The target is the BQ5605_C007g04474 protein from Microbotryum.

Target sequence: MNAYIVAFKKPEDHPTATDDHISELSKRVEHQGGEIKHVYSSRTMRGFAATMPDALKDEFEANPAIKYVEPDGPVTTQ

Starting antibody Fv: VH: EVKLHQSGAELVNPGASVKISCKAPGYSITNAVIEWVKQRPGHGLEWIGEIYPEISYTNYNEKFKDKATFTADTSSNTAYMQLSSLTSDDSAVYYCAKSPKRYWGQGTTVTVSS VL: DIELTQSPSSMYASLGERVTITCKASQDIDGDLNWFQQKPGKSPKTLIYHTHLLIDGVPSRFSGSGSGQDYSLIISSLEFEDMGIYYCLQDDDFPYTFGGGTKLELK

Predicted starting complex, target first:
Amino acid sequence: MNAYIVAFKKPEDHPTATDDHISELSKRVEHQGGEIKHVYSSRTMRGFAATMPDALKDEFEANPAIKYVEPDGPVTTQ
Amino acid sequence: EVKLHQSGAELVNPGASVKISCKAPGYSITNAVIEWVKQRPGHGLEWIGEIYPEISYTNYNEKFKDKATFTADTSSNTAYMQLSSLTSDDSAVYYCAKSPKRYWGQGTTVTVSS
Amino acid sequence: DIELTQSPSSMYASLGERVTITCKASQDIDGDLNWFQQKPGKSPKTLIYHTHLLIDGVPSRFSGSGSGQDYSLIISSLEFEDMGIYYCLQDDDFPYTFGGGTKLELK
């Protein structure tokens, strides 16, 4: 389990970047044993900070609704 | 790693149409955003638009809305771009790419004969 | 449309030199700036997305930085295989647009 920030695209830029989709993906994090640390809900920063398996992080990086996935905090070796 | 495979070079007459294919081995195009890009010497790179097949979403650069049409066939896992009413200005290399990290296809050269 | 202005349009640099290429956007693009390398006769290869995130398999001598309107690609120590044309792309607002390119040539 490593900590990541998952940022979503703006909904006007991509129709799948909805609040429902953000909620769905945050539930997948919890179902895989991760912890949601914070939810960002402003127009300029939408997404969540969470711990999750690296396999799930890789799935999120491929998701069209996601802008980027960034490590959250001090280094863990990869 | 992720390699998009495009159909081969096309030599076509002015006024004709051409359909370029883009295939994504190793993942489904249904839940991918596929972008299309034009490159001509001296004109750089131009974004044509994108398709997201899962929700039948297309978005075109206004400059190309009357030139390009995007489709996808989920059963063959292939995205397509059709270029219509071809002129010499349409002679270019065309790329597909998978958003957001932009894994690029090898390119398809279209040559419109004079 | 958002205009991206790359600087310089071309340059010569020596092996081992630190190279900086800039991309200035006509408006704030919120870090939605990507960098590509294109070698002669090849398709573009993505180096960096979202300002600073390195694509897997890209050498660590490449890095990106910036915010707002001003972005940079940095090659910490130039290698001979780094010759080519570098492009920036913004994916903040439609239509997505590319910079005009920076041709990097080895001395």
């Amino acid at each position: 389990m490593n900590a990541y920030i998952v940022a979503f695209k703006k909904p006007e830029d991509h129709p799948t970047a909805t609040d429902d989709h953000i909620s769905e993906l945050s539930k997948r994090v919890e179902h895989q044993g991760g912890e949601i640390k914070h939810v960002y809900s402003s127009r300029t920063m939408r997404g969540f900070a969470a711990t999750m398996p690296d396999a799930l992080k890789d799935e999120f990086e491929a998701n069209p609704a996601i802008k980027y996935v960034e490590p959250d905090g001090p280094v863990t070796t990869q | 790693e992720v390699k998009l495979h495009q159909s081969g070079a096309e030599l076509v007459n002015p006024g004709a149409s051409v359909k370029i294919s883009c295939k994504a081995p190793g993942y489904s195009i249904t839940n991918a955003v596929i972008e299309w890009v034009k490159q001509r010497p001296g004109h750089g790179l131009e974004w044509i638009g994108e398709i997201y097949p899962e929700i039948s979403y297309t978005n075109y650069n206004e400059k190309f809305k009357d030139k390009a049409t995007f489709t996808a066939d989920t059963s063959s896992n292939t995205a397509y771009m059709q270029l219509s009413s071809l002129t010499s200005d349409d002679s270019a290399v065309y790329y597909c790419a998978k958003s957001p990290k932009r894994y690029w296809g090898q390119g398809t050269t279209v040559t419109v004969s004079s | 449309d958002i205009e991206l202005t790359q600087s310089p349009s071309s340059m010569y640099a020596s092996l081992g030199e630190r190279v900086t290429i800039t991309c200035k956007a006509s408006q704030d693009i919120d870090g939605d700036l990507n960098w590509f390398q294109q070698k002669p006769g090849k398709s573009p290869k993505t180096l960096i997305y979202h300002t600073h995130l390195l694509i897997d398999g890209v050498p660590s001598r490449f890095s990106g930085s910036g915010s707002g309107q001003d972005y940079s690609l940095i090659i910490s120590s130039l290698e001979f295989e780094d010759m080519g044309i570098y492009y920036c792309l913004q994916d903040d607002d439609f239509p997505y647009t590319f910079g005009g390119g920076t041709k990097l040539e080895l001395k």

All structures and binding outcomes here are computed, not measured.

## Round 1: HC Ile55Leu

Ile55, in CDR-H2 of the heavy chain (HC; each chain is numbered sequentially), rests against target Pro15. With leucine, predicted affinity is higher, and this variant becomes the parent. Leu55 meets the same proline, so moving the side-chain branch outward may simply improve the fit.

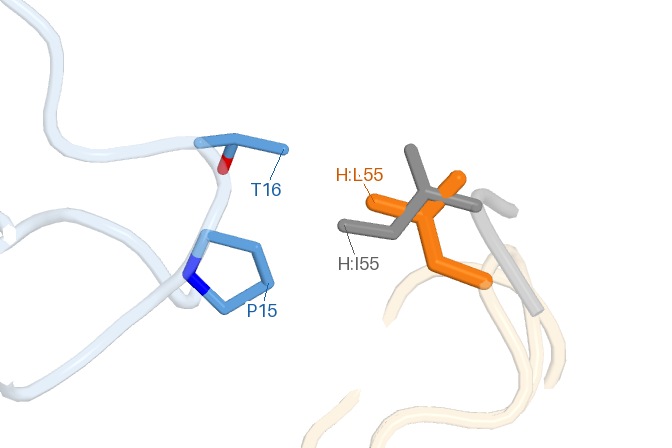
HC Ile55Leu, with the old side chain gray, the new one orange, and target Pro15 and Thr16 blue. The close-ups each come from a single predicted structure, whose polar contacts are dashed; the description keeps to bonds found in a majority of the models.

## Round 2: LC Asp93Lys

Asp93, in CDR-L3 of the light chain (LC), has no consistent target contact in the parent. Lysine comes out behind in the prediction. It forms a salt bridge with target Asp13 but sits near target Lys10, and the binder shifts, taking HC Leu55 and Tyr57 off target Pro15. Repulsion and lost packing probably outweigh the bridge.

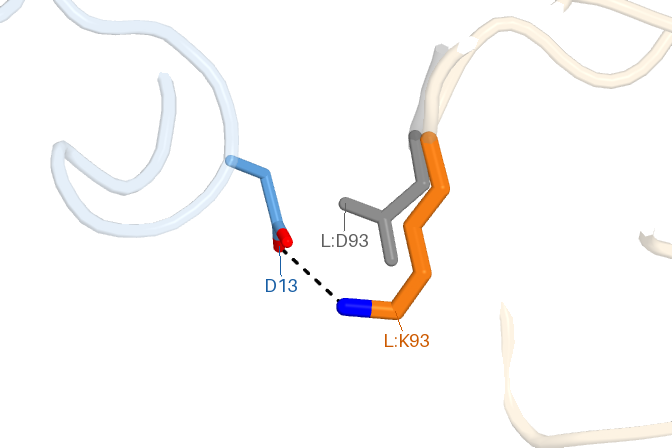
LC Asp93Lys near target Asp13, with the parent overlaid on the new pose.

## Round 3: HC Ser99Ala and LC Leu53Asp

HC Ser99 in CDR-H3 grazes target Lys9, while LC Leu53 in the framework lies against target Tyr68 and Glu70. The pair is strongly disfavored by the calculation, and the binder cannot be placed reliably. Aspartate could lose packing and repel Glu70, though neither replacement is tested alone.

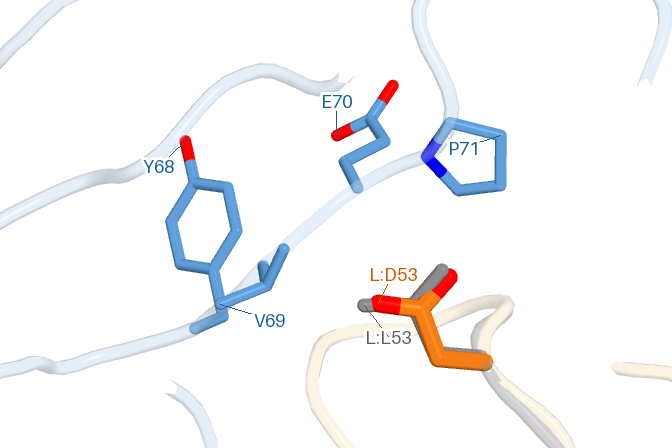
LC Leu53Asp overlaid on the parent's pose, near target Tyr68 and Glu70.

## Round 4: HC Val33Leu

Val33 in CDR-H1 touches target Pro64. Predicted affinity is essentially unchanged with leucine, so the parent stays. The longer side chain keeps Pro64 and also reaches target His14, a contact that apparently adds little.

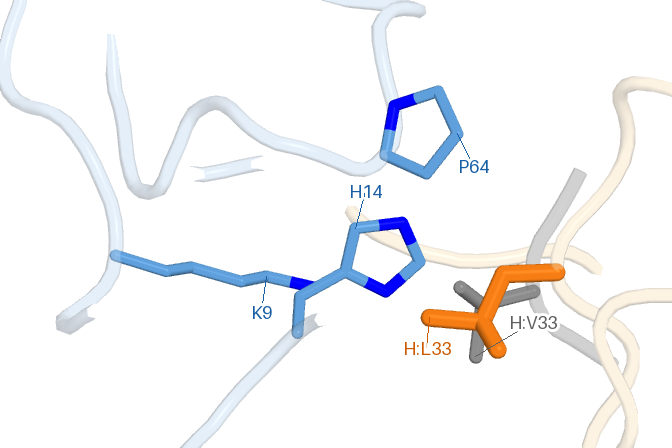
HC Val33Leu with target Lys9, His14 and Pro64.

## Round 5: HC Tyr57Leu

Tyr57 in CDR-H2 leans on target Pro15. Leucine is predicted to diminish binding sharply, and no dependable binding geometry emerges. Aromatic rings pair well with proline, so a smaller aliphatic group may be a poor substitute.

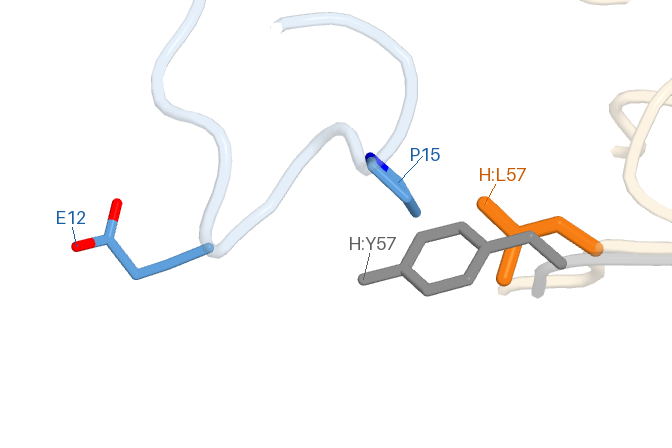
HC Tyr57Leu with target Glu12 and Pro15.

## Round 6: HC Tyr57Pro

The same tyrosine, still against target Pro15, now becomes proline. Predicted affinity is far lower, and the binder's placement is uncertain. Proline removes the aromatic face and may also distort the backbone.

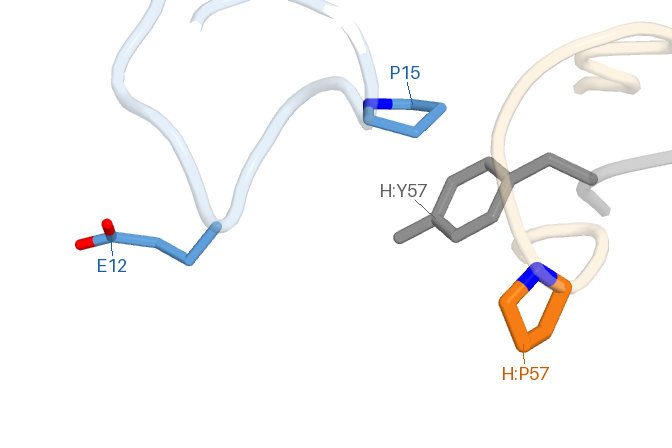
HC Tyr57Pro overlaid on the parent's pose, near target Glu12 and Pro15.

## Round 7: HC Tyr52Trp

Tyr52 in CDR-H2 nestles among target His14, Pro15 and Pro64. Tryptophan comes out far behind in the prediction, with no trustworthy model of its contacts. Its larger ring system may not fit where these target loops meet.

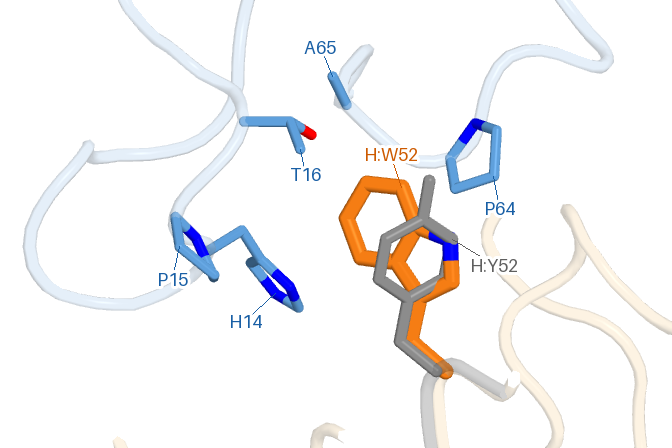
HC Tyr52Trp with target His14, Pro15 and Pro64.

## Round 8: HC Leu55Pro

Proline replaces the CDR-H2 leucine that touches target Pro15. The calculation heavily disfavors it and settles on no clear pose. Proline's short reach and restricted backbone may both compromise this loop.

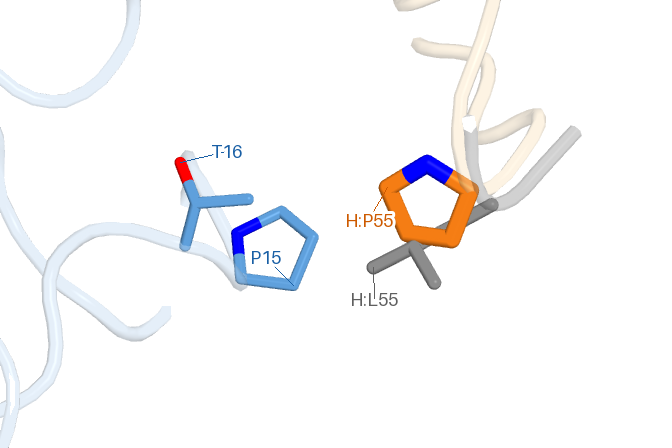
HC Leu55Pro with target Pro15 and Thr16.

## Round 9: LC Asp92Tyr

Asp92 in CDR-L3 only brushes target Lys10, Asp13 and Lys67. Predicted affinity decreases steeply with tyrosine, and the complex is poorly defined. Such light contacts do not explain the loss, though a small acidic residue may suit the neighboring lysines better than a bulky ring.

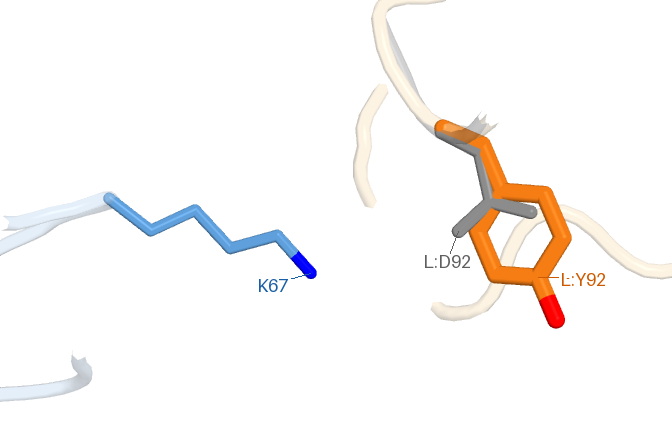
LC Asp92Tyr overlaid on the parent's pose, near target Lys67.

## Round 10: HC Val33Thr and HC Leu55Arg

Val33 in CDR-H1 contacts target Pro64, and Leu55 in CDR-H2 contacts target Pro15. Together the replacements lower predicted affinity and leave the pose in doubt. Both put polar groups opposite nonpolar proline rings, so either could be responsible.

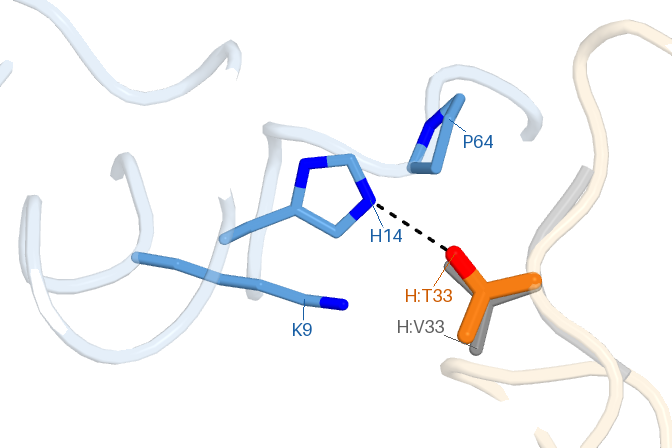
HC Val33Thr with target Lys9, His14 and Pro64.

## Round 11: HC Asn31Asp and LC Asp93Lys

HC Asn31 in CDR-H1 skims target Pro64, while LC Asp93 has no regular partner. The combination is disfavored by the calculation, and its contacts cannot be read reliably. Lys93 alone already falls behind on this parent, so the effect of Asp31 is unclear.

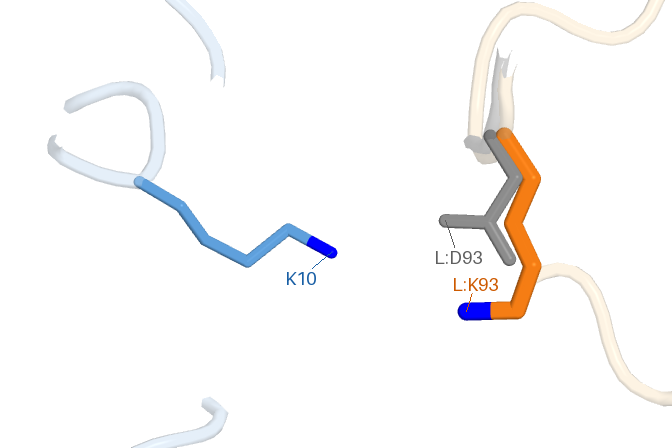
LC Asp93Lys overlaid on the parent's pose, near target Lys10.

## Round 12: HC Val33Leu and HC Pro100Lys

Val33 sits against target Pro64, and Pro100 in CDR-H3 makes only glancing contact with target Glu61, Ile66 and Lys67. Predicted affinity increases greatly, and both replacements enter the parent.

Leu33 keeps Pro64 and forms a backbone-to-backbone hydrogen bond with target Ala62. Lys100 lies along Glu61 and bonds to it in the same way, despite approaching the like charge of target Lys9. The binder shifts: HC Tyr52 trades target His14 for Asn63, HC Leu55 and Tyr57 leave target Pro15, and Tyr57 gains target Thr16 and Pro64.

Since Leu33 alone is neutral in round 4, the gain seems to need Lys100, by itself or with Leu33. Replacing proline supplies a backbone NH and loosens the loop, which may matter more than the added charge.

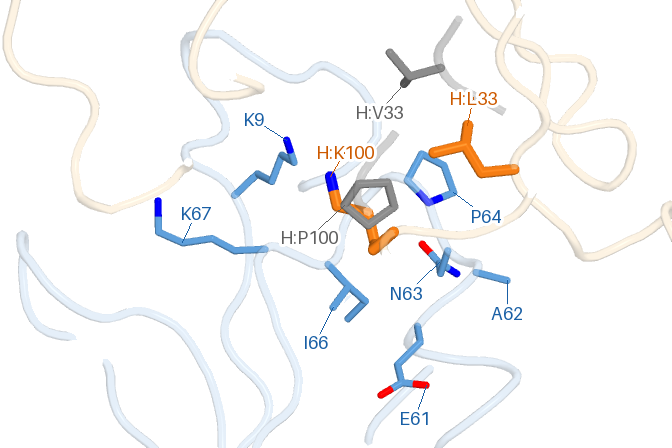
HC Pro100Lys and Val33Leu with target Lys9, Glu61, Ala62 and Pro64.

## Round 13: LC Asp30Glu

Asp30 in CDR-L1 holds target Lys67 through a salt bridge and a backbone hydrogen bond. Glutamate comes out about level in the prediction and is not kept. The hydrogen bond survives while the salt bridge moves to target Lys10, apparently an even exchange.

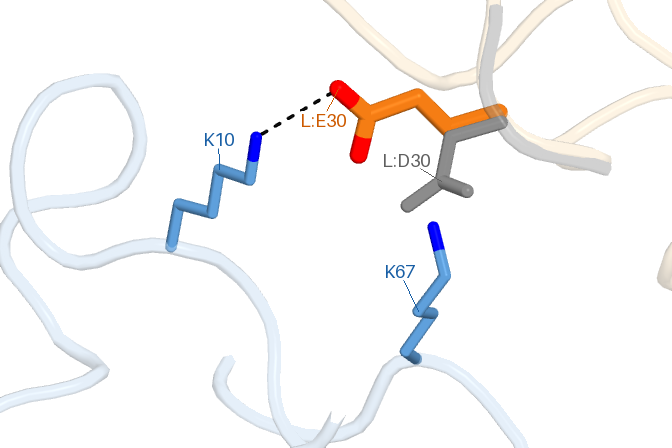
LC Asp30Glu with target Lys10 and Lys67.

## Round 14: HC Asn31Gln and LC Tyr49Asp

HC Asn31 now grazes target Glu59 and Ala62. LC Tyr49, a framework residue, presses against target Tyr68 and hydrogen-bonds to the backbone of target Val69. Predicted affinity is much lower for this pair.

Gln31 brushes target Arg28 and Glu59, and Asp49 has no lasting contact. Hydrogen bonds from HC Leu33, Ser99 and Lys100 to the target backbone at Glu61 and Ala62 disappear, and Lys100 turns to the backbone of target Ile66 and Lys67. Losing the tyrosine is a plausible cause, but it is not tested separately.

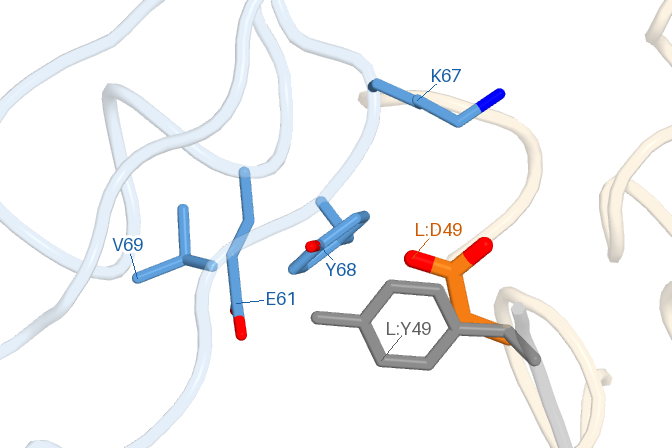
LC Tyr49Asp with target Tyr68 and Val69.

## Round 15: HC Leu55His

In the current parent, this CDR-H2 leucine rests on target Thr16. Histidine is predicted to diminish binding. It gives up Thr16 for a faint contact with target His21, suggesting that a flat, polar ring fits less well than leucine.

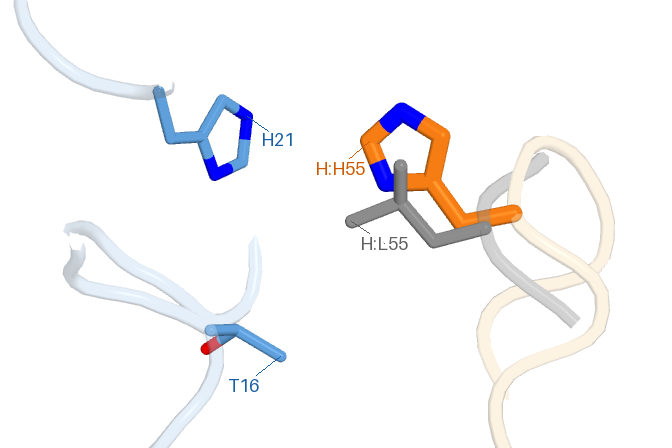
HC Leu55His with target Thr16 and His21.

## Round 16: HC Asn31Asp

Asn31, lightly touching target Glu59 and Ala62 from CDR-H1, is now replaced on its own. Predicted affinity decreases. Aspartate keeps no stable contact, perhaps because Glu59 repels its negative charge.

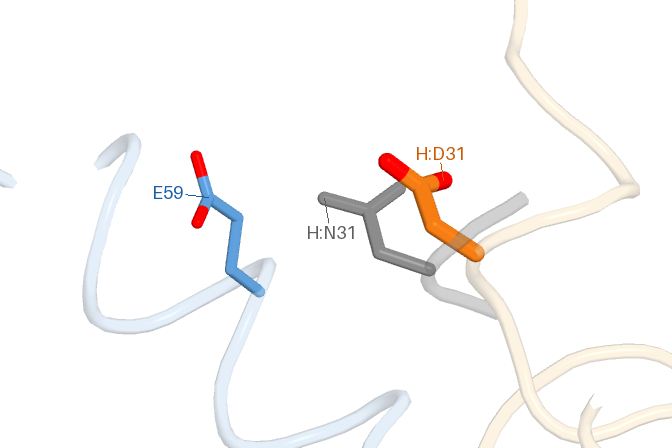
HC Asn31Asp with target Glu59.

## Round 17: LC Asp32Trp

Asp32 in CDR-L1 lies against target Lys67 and forms a salt bridge with it. Tryptophan is strongly disfavored by the calculation, which finds no convincing arrangement for the complex. It removes a complementary charge and probably crowds the lysine.

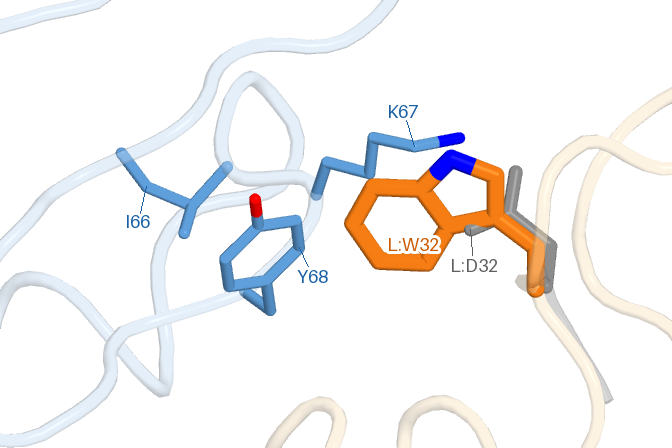
LC Asp32Trp overlaid on the parent's pose, near target Ile66, Lys67 and Tyr68.

## Round 18: LC Asp93Lys

Asp93 in CDR-L3 now sits close to the like charge of target Asp13. Lysine is predicted to boost binding and is kept. It lies against Asp13 in a salt bridge, and LC Asp91 gains another with target Lys9. Unlike in round 2, the binder holds its position and no repulsion from target Lys10 appears. The pose adopted in round 12 probably lets the charge reversal pay off.

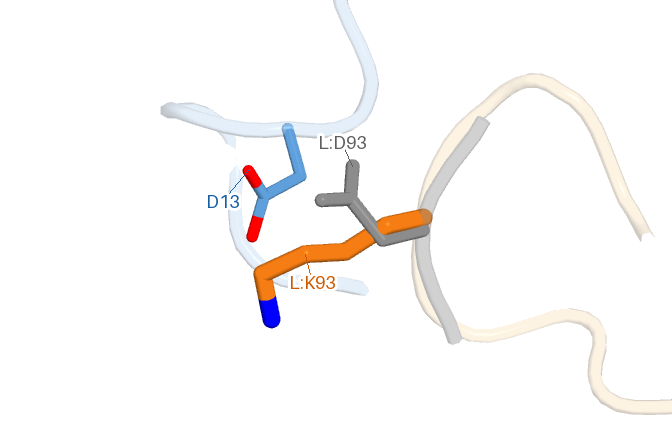
LC Asp93Lys with target Asp13.

## The resulting design

The best design carries HC Val33Leu, Ile55Leu and Pro100Lys with LC Asp93Lys, and comes out far ahead of the start in the prediction.

Final Fv: VH: EVKLHQSGAELVNPGASVKISCKAPGYSITNALIEWVKQRPGHGLEWIGEIYPELSYTNYNEKFKDKATFTADTSSNTAYMQLSSLTSDDSAVYYCAKSKKRYWGQGTTVTVSS VL: DIELTQSPSSMYASLGERVTITCKASQDIDGDLNWFQQKPGKSPKTLIYHTHLLIDGVPSRFSGSGSGQDYSLIISSLEFEDMGIYYCLQDDKFPYTFGGGTKLELK

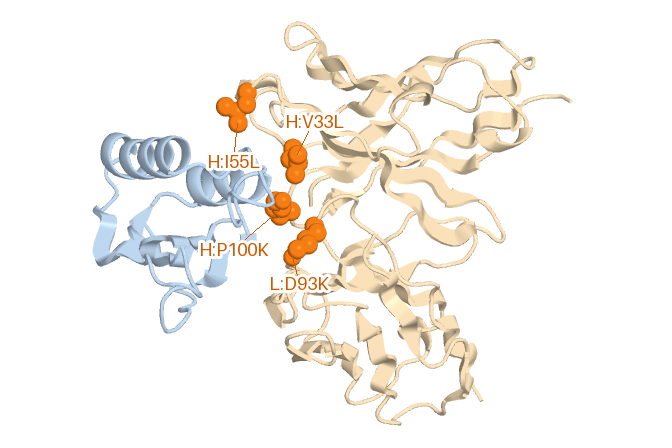
The final complex, with the target pale blue, the binder pale orange and the replaced side chains as orange spheres.

On the heavy chain, the predictions favor Leu33 together with Lys100, both hydrogen-bonded to the target backbone at Glu61 and Ala62. They also favor Tyr52, Leu55 and Tyr57, which together cover target Thr16, Asn63 and Pro64. Neutral HC Asn31 hydrogen-bonds to target Glu59. HC Glu54 and Lys101 form modelled salt bridges with target Arg28 and Glu61, respectively, though neither is varied.

On the light chain, the predictions favor complementary charges: acidic residues at 30, 32 and 91 for target Lys9, Lys10 and Lys67, and lysine at 93 for target Asp13 once the heavy-chain replacements are present. LC Tyr49, His50 and Leu53 supply rings and nonpolar surface around target Tyr68, as LC Phe94 and Tyr96 do for target His14.

The calculations argue against extra bulk at HC 52, LC 32 and LC 92, proline or histidine at HC 55, loss of the aromatic ring at HC 57, and aspartate at HC 31. Aspartate at LC 49 or 53 also looks unfavorable, although that evidence comes only from paired replacements.